The starting design is a helical minibinder of 74 residues that lays its third and fourth helices against a nucleotidyltransferase domain-containing protein from Negativicutes.

Target sequence: MCTAAKLKIITAAVVKSVLLVSDKVEKIILFGSQARGDGTAESDIDILVVVDEPSEDIYDLKKLIWKHTNDISLQYDEVISLIMKSVSEYDRMRNTLFYENVAREGIELYGRAS

Starting binder sequence: DEEDEEISVDELEELLERISNPKDGMYAIIFIMYEAIDRAKDEGDEEAYLDMYQQLQRLHRALLRIVREIEEAQ

Co-folded model of the target and the binder:
């Protein structure tokens, strides 16, 4: 259902909101049906955020980012689903089926320069 | 204590309609839902984890629709 123009506006708003909350963001990736181009009328906008913080330290950050993304979801009438992982969690899981699909099909919305 | 021990969408709608700030209630529920799936991932069953994530996404969509309907009625 989400048009390419609307998706671009929404993903830009998500990226801006995440980067305002944390300066340790490693990457932000659009994945799932919107990234594949095979979404239905009720498909979510699926976002992965990887942060360079220990996993035990990101709880409050997750809470704040979820609040902001839900505000965006209400504003644009689109459902945004968020997965947020530390760099160490992401590195451990990248050989799983889920993260192999994200790597193959995902669109990087933001990447910290190496 | 079962993963299917659902709070029905209708029960959530009734709760959200009665509280003074349904957006804050929805945000708390959504956050708790996704934190529960993070906790469950340590069980190591990737297909069960993905299924739980998809079920939570469906409930998430329902909650957003409920809040939007409440706000539009005002």

The binder's third helix follows the target helix bearing Y59, K62, W66 and L74, and reaches toward target K85. Its fourth helix crosses the target strand around V79 and S81 and meets acidic residues, including D44 and D77. All structures and binding effects here are computed, with none measured by experiment. Each variant makes changes to the incumbent, the best binder so far.

What happens when the starting design receives E35->D + H60->T?

Predicted affinity falls, so neither change is kept. Binder D35 preserves the salt bridge to target K62. Binder H60, however, lies against target W66 and V79 and hydrogen-bonds to N70, whereas the smaller threonine reaches only V79. Losing the histidine's contacts is the likelier cause, though the two changes are not separated.

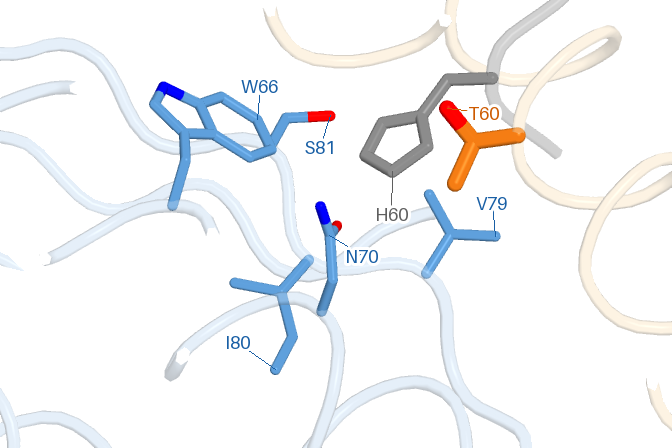
Binder H60->T, with the old side chain gray, the new one orange, and target W66, N70 and V79 blue. Only one of the repeated predictions is pictured each time, with dashes for its possible hydrogen bonds; some don't hold up in repeat predictions, and the text doesn't count them.

How does F31->Y + L64->V + R65->K compare with the incumbent?

It ranks worse and is set aside. Binder F31 rests among target Y59, K62, K63 and W66; tyrosine adds a hydrogen bond to Y59 but gives up K62 and W66. Shortening binder L64 loses target L74, while position 65 only grazes the target either way. Poorer packing at these two sites may outweigh the new bond.

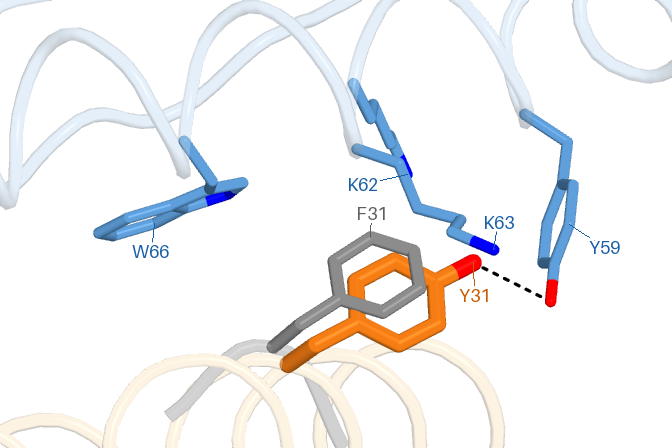
Binder F31->Y beside target Y59, K62, K63 and W66.

What is the effect of E17->D + Q57->K + R68->S?

Predicted affinity is about the same, and the incumbent stays. Binder position 17 has no lasting target contact. Binder K57 trades hydrogen bonds with target D46 and S81 for a salt bridge to D46. Serine at 68 loses arginine's salt bridge to target D77 and its bond to the L74 backbone. Either those contacts contribute little here, or the lysine makes up for them.

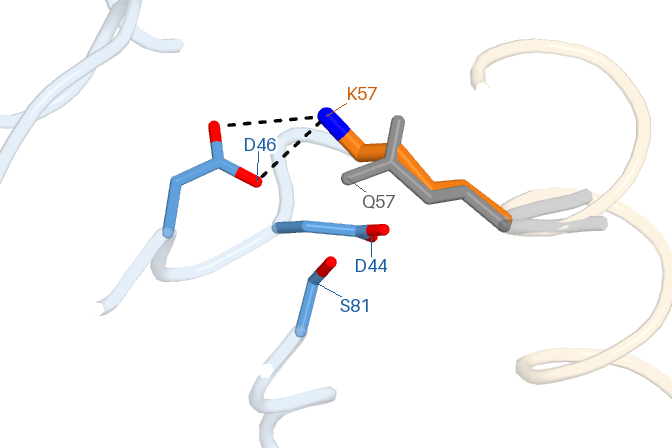
Binder Q57->K near target D44, D46 and S81.

Where does F31->D + E46->D leave the design?

The modelled interaction gets weaker, and the variant is dropped. Binder D31 still touches target K63 and W66 but loses Y59 and K62. Despite the nearby lysines, a small acid seems a poor substitute for an aromatic ring. The other change may also matter, since it shifts a hydrogen bond from the backbone of target F98 to that of L97.

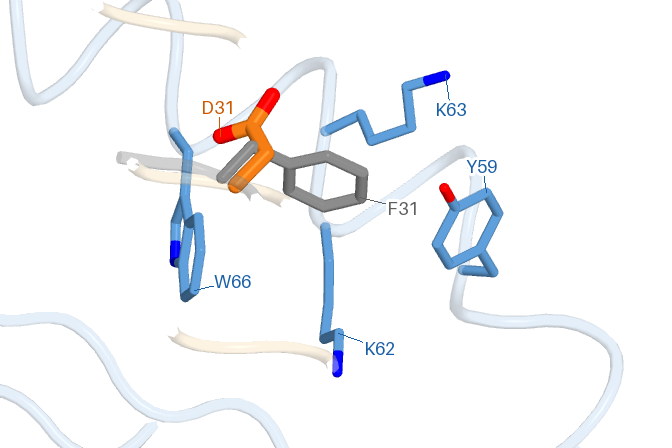
Binder F31->D among target Y59, K62, K63 and W66.

What follows from K23->L + D38->A?

The result is a large predicted loss, leaving the incumbent in place. Binder K23 normally pairs with target D71, and binder D38 with target K62 and K85. Neither replacement can form a salt bridge, which may loosen both ends of the third helix. The variant cannot be placed reliably on the target, so its own contacts are unknown.

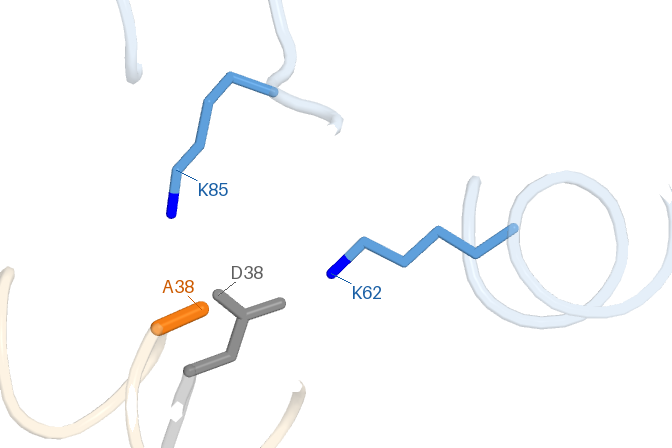
Binder D38->A, laid onto the earlier design's pose, with target K62 and K85.

How does the binder fare with E35->K + R61->I?

Predicted affinity decreases sharply, and both changes are discarded. With no dependable model of this complex, only the old contacts offer clues. Binder E35 pairs with target K62, so a lysine there could turn attraction into repulsion. Isoleucine, meanwhile, cannot reproduce binder R61's salt bridge to target D44 or its hydrogen bond to the target E42 backbone.

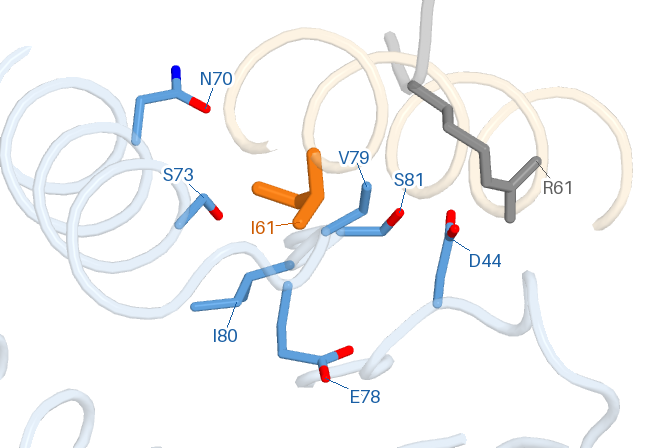
Binder R61->I, laid onto the earlier design's pose, near target D44, V79 and S81.

What does Y27->N + K41->L do?

Predicted affinity rises, and this variant becomes the incumbent. Binder K41 sits close to another positive charge, target K85. Leucine removes that conflict and nestles against target I83, K85, M93 and F98. Binder N27 gives up tyrosine's broad contact with target K67, N70, D71 and L74 for a hydrogen bond to N70. The new hydrophobic packing is a plausible source of the gain, but neither change is tested alone.

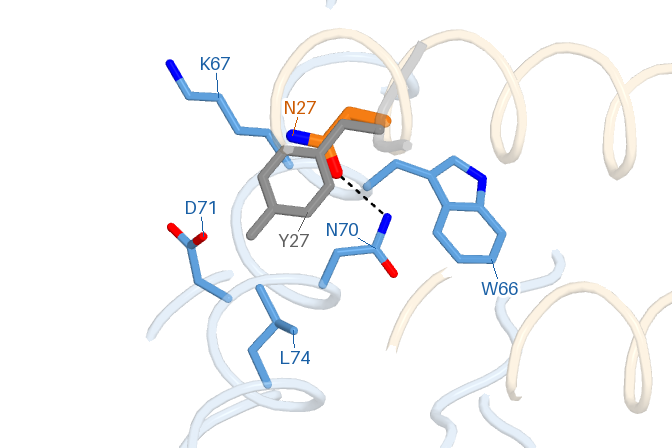
Binder Y27->N alongside target K67, N70, D71 and L74.

On this incumbent, what comes of Y53->L + Q57->G?

The ranking hardly moves, so the changes are not adopted. Binder Y53 and Q57 hydrogen-bond to target D46 and D44 respectively, while their replacements only brush the surface. These bonds may add little because water competes for the same groups, although a new contact between binder M26 and target L74 could also compensate.

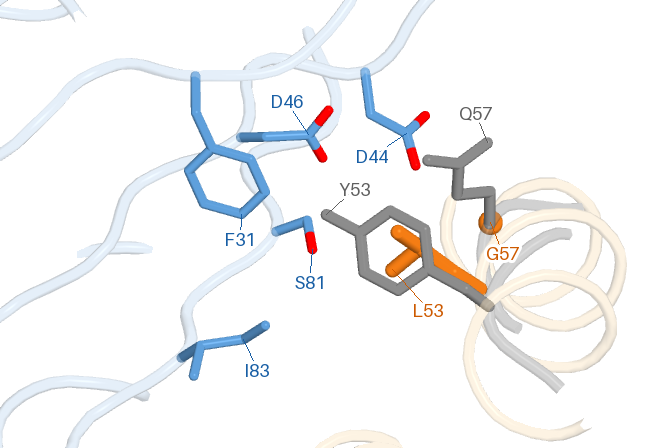
Binder Y53->L + Q57->G near target D44, D46, S81 and I83.

How does F31->T + D42->S turn out?

It brings a predicted loss and is not kept. Threonine at 31 retains contact with target Y59, K63 and W66, but loses K62 and offers less surface than phenylalanine. Binder S42 replaces a salt bridge to target K85 with hydrogen bonds to K85 and E89, removing a like-charge approach to the latter. Each replacement of binder F31 so far accompanies a loss, suggesting that its ring matters, though other changes always come along.

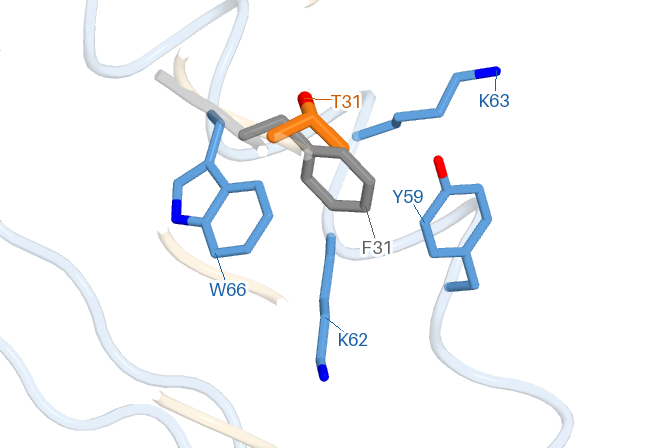
Binder F31->T with target Y59, K62, K63 and W66.

What results from Y34->F + R68->D?

This variant ranks worse, and the incumbent stands. Binder F34 keeps tyrosine's packing against target W66 and S81, losing the hydrogen bond to S81. Binder D68 loses arginine's hold on target L74 and D77. Since serine at 68 was tolerated in an earlier combination, bringing a negative charge toward target D77 may cost more than simply removing the arginine.

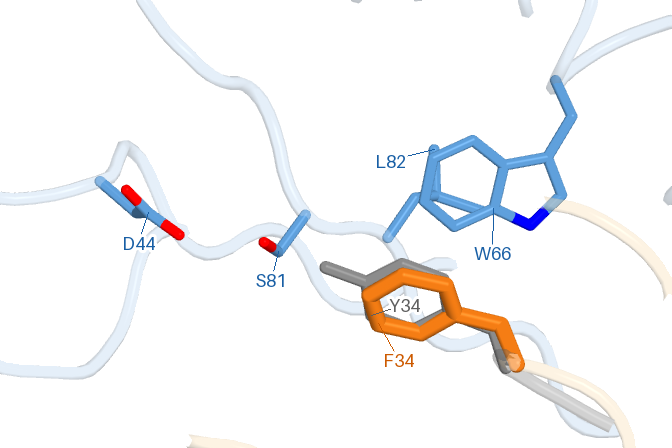
Binder Y34->F beside target W66 and S81.

How does the design respond to D38->E + L64->I?

The modelled interaction gets stronger, and both changes carry forward. In the incumbent, binder D38 forms a salt bridge only with target K62. Glutamate, one carbon longer, pairs with both K62 and K85, lies against I83 and hydrogen-bonds to the M84 backbone. Binder I64 keeps target S73 and L74 but loses V79, and neighboring binder R65 gains a salt bridge to target D77. Glutamate's reach is an appealing explanation, though the two changes may share the credit.

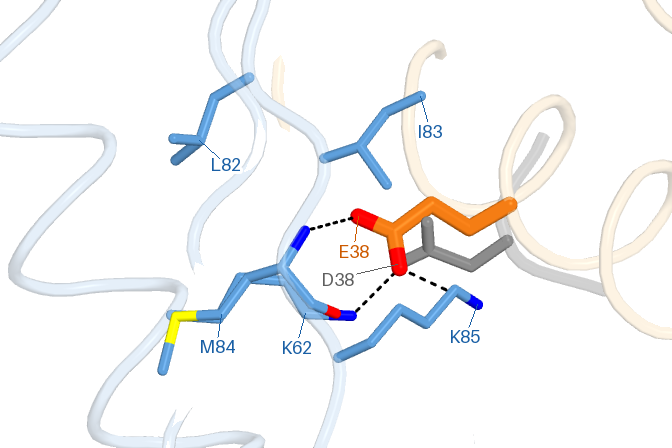
Binder D38->E among target K62, I83, M84 and K85.

What happens with A28->V + Q57->K?

Predicted affinity holds roughly steady, and the incumbent is retained. Binder position 28 makes no consistent target contact. Binder K57 exchanges glutamine's hydrogen bond to the target E42 backbone for salt bridges with target D44 and D46, while binder Y53 loses its bond to D44. The gains and losses may simply cancel.

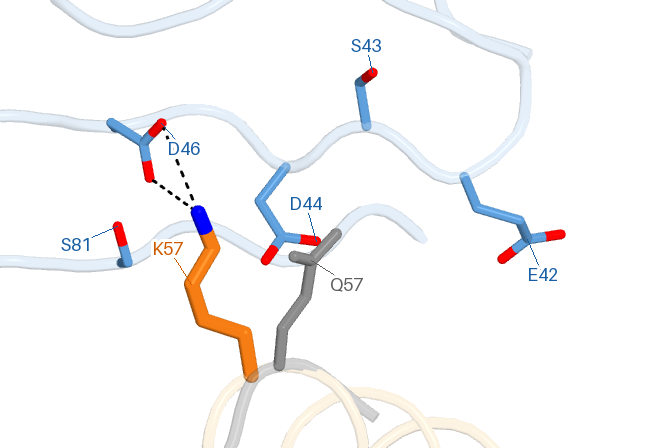
Binder Q57->K near target E42, D44 and D46.

Where does K23->R + Y34->F + I37->A rank?

It ranks better and takes over as the incumbent. Binder R23 keeps lysine's contacts with target D71 and L74, binder F34 sits on target W66 and S81 as tyrosine does, and position 37 has no stable contact. Nearby, binder L41 trades target I83 for Y99, and binder D42 picks up target M93. These contacts do not clearly explain the predicted gain. The presence of F34 here does make R68->D the likelier cause of the earlier loss with Y34->F.

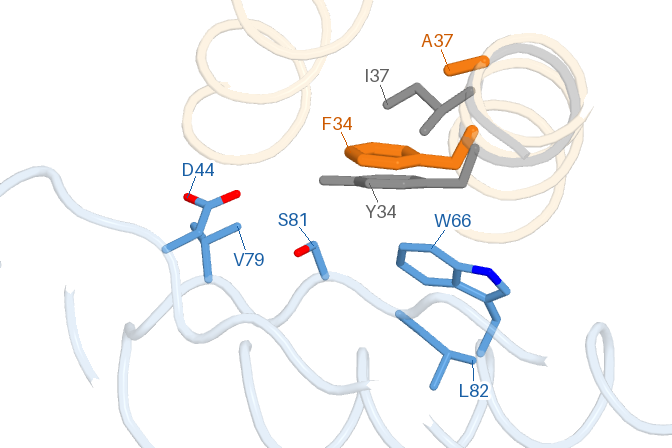
Binder Y34->F + I37->A with target W66, V79, S81 and L82.

What is the outcome of I30->V + M52->L + Q57->K?

Predicted affinity decreases, so none of the three is kept. Binder V30 touches target W66 just as isoleucine does, and position 52 has no persistent target contact. Binder K57 loses the bond to the target E42 backbone without gaining a salt bridge, and binder Y53 loses its bond to target D44. Both bonds have been lost before without a drop in rank, so the cause is uncertain.

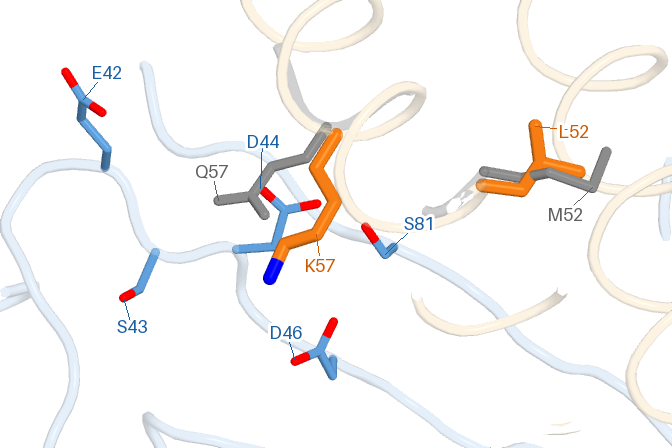
Binder Q57->K + M52->L with target E42, D44, D46 and S81.

How does E2->D + I30->V compare?

The modelled interaction is essentially unchanged, and the incumbent remains. Binder position 2 does not engage the target, and valine at 30 preserves the contact with target W66. A slightly smaller branched side chain appears sufficient there.

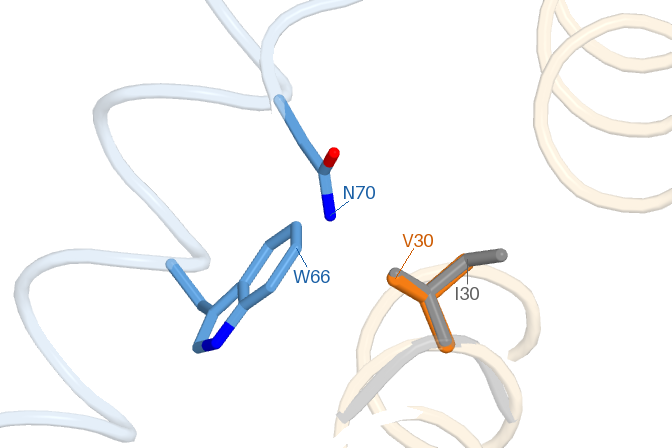
Binder I30->V beside target W66 and N70.

What does E11->D + Q57->K bring?

It ranks about level with the incumbent and is not adopted. Binder position 11 has no regular target partner, while binder K57 stays against target D44 and loses the bond to the target E42 backbone. Since I30->V and Q57->K are each tolerated in separate variants of this incumbent, their earlier loss together with M52->L probably reflects that third change or the combination.

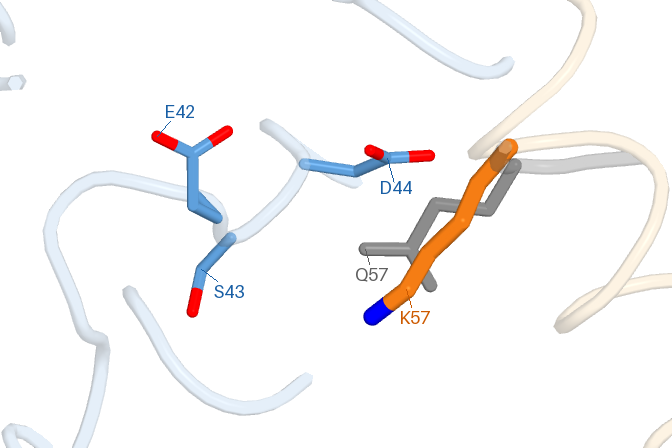
Binder Q57->K next to target E42, S43 and D44.

The best design overall carries K23->R + Y27->N + Y34->F + I37->A + D38->E + K41->L + L64->I. It ranks far better than the starting design, and its interface is predicted with confidence.

Final binder sequence: DEEDEEISVDELEELLERISNPRDGMNAIIFIMFEAAERALDEGDEEAYLDMYQQLQRLHRALIRIVREIEEAQ

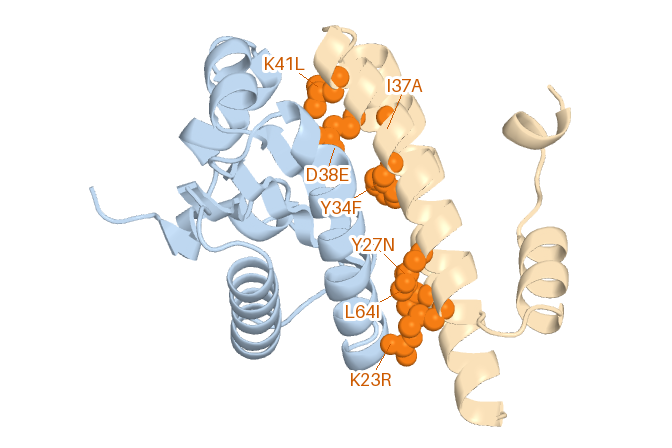
The whole final complex, with the target pale blue, the binder pale orange, and side chains that differ from the start as orange spheres.

Against this target, the predictions favor hydrophobic packing flanked by complementary charges. On the binder's third helix, that means phenylalanine at 31 against target Y59, K62, K63 and W66, supported at W66 by a branched aliphatic residue at 30 and an aromatic ring at 34. Leucine at 41 suits the patch around target F98 and Y99. The favored polar residues are a base at 23 for target D71, asparagine at 27 for target N70, and acids at 35, 38 and 42 for target K62 and K85, with glutamate at 38 long enough to reach both.

On the fourth helix, the predictions favor histidine at 60 against target W66, N70 and V79, arginine at 61 for target E42 and D44, and isoleucine at 64 beside target L74. Binder positions 53 and 57 appear more forgiving, and extra salt bridges from 57 bring no clear predicted gain. Because every change comes in a combination, the things to avoid are also inferences: replacing binder F31, shrinking binder H60 or the side chain at 64, stripping or reversing the charges at 23, 35, 38 and 61, and placing like charges beside target K85 or D77.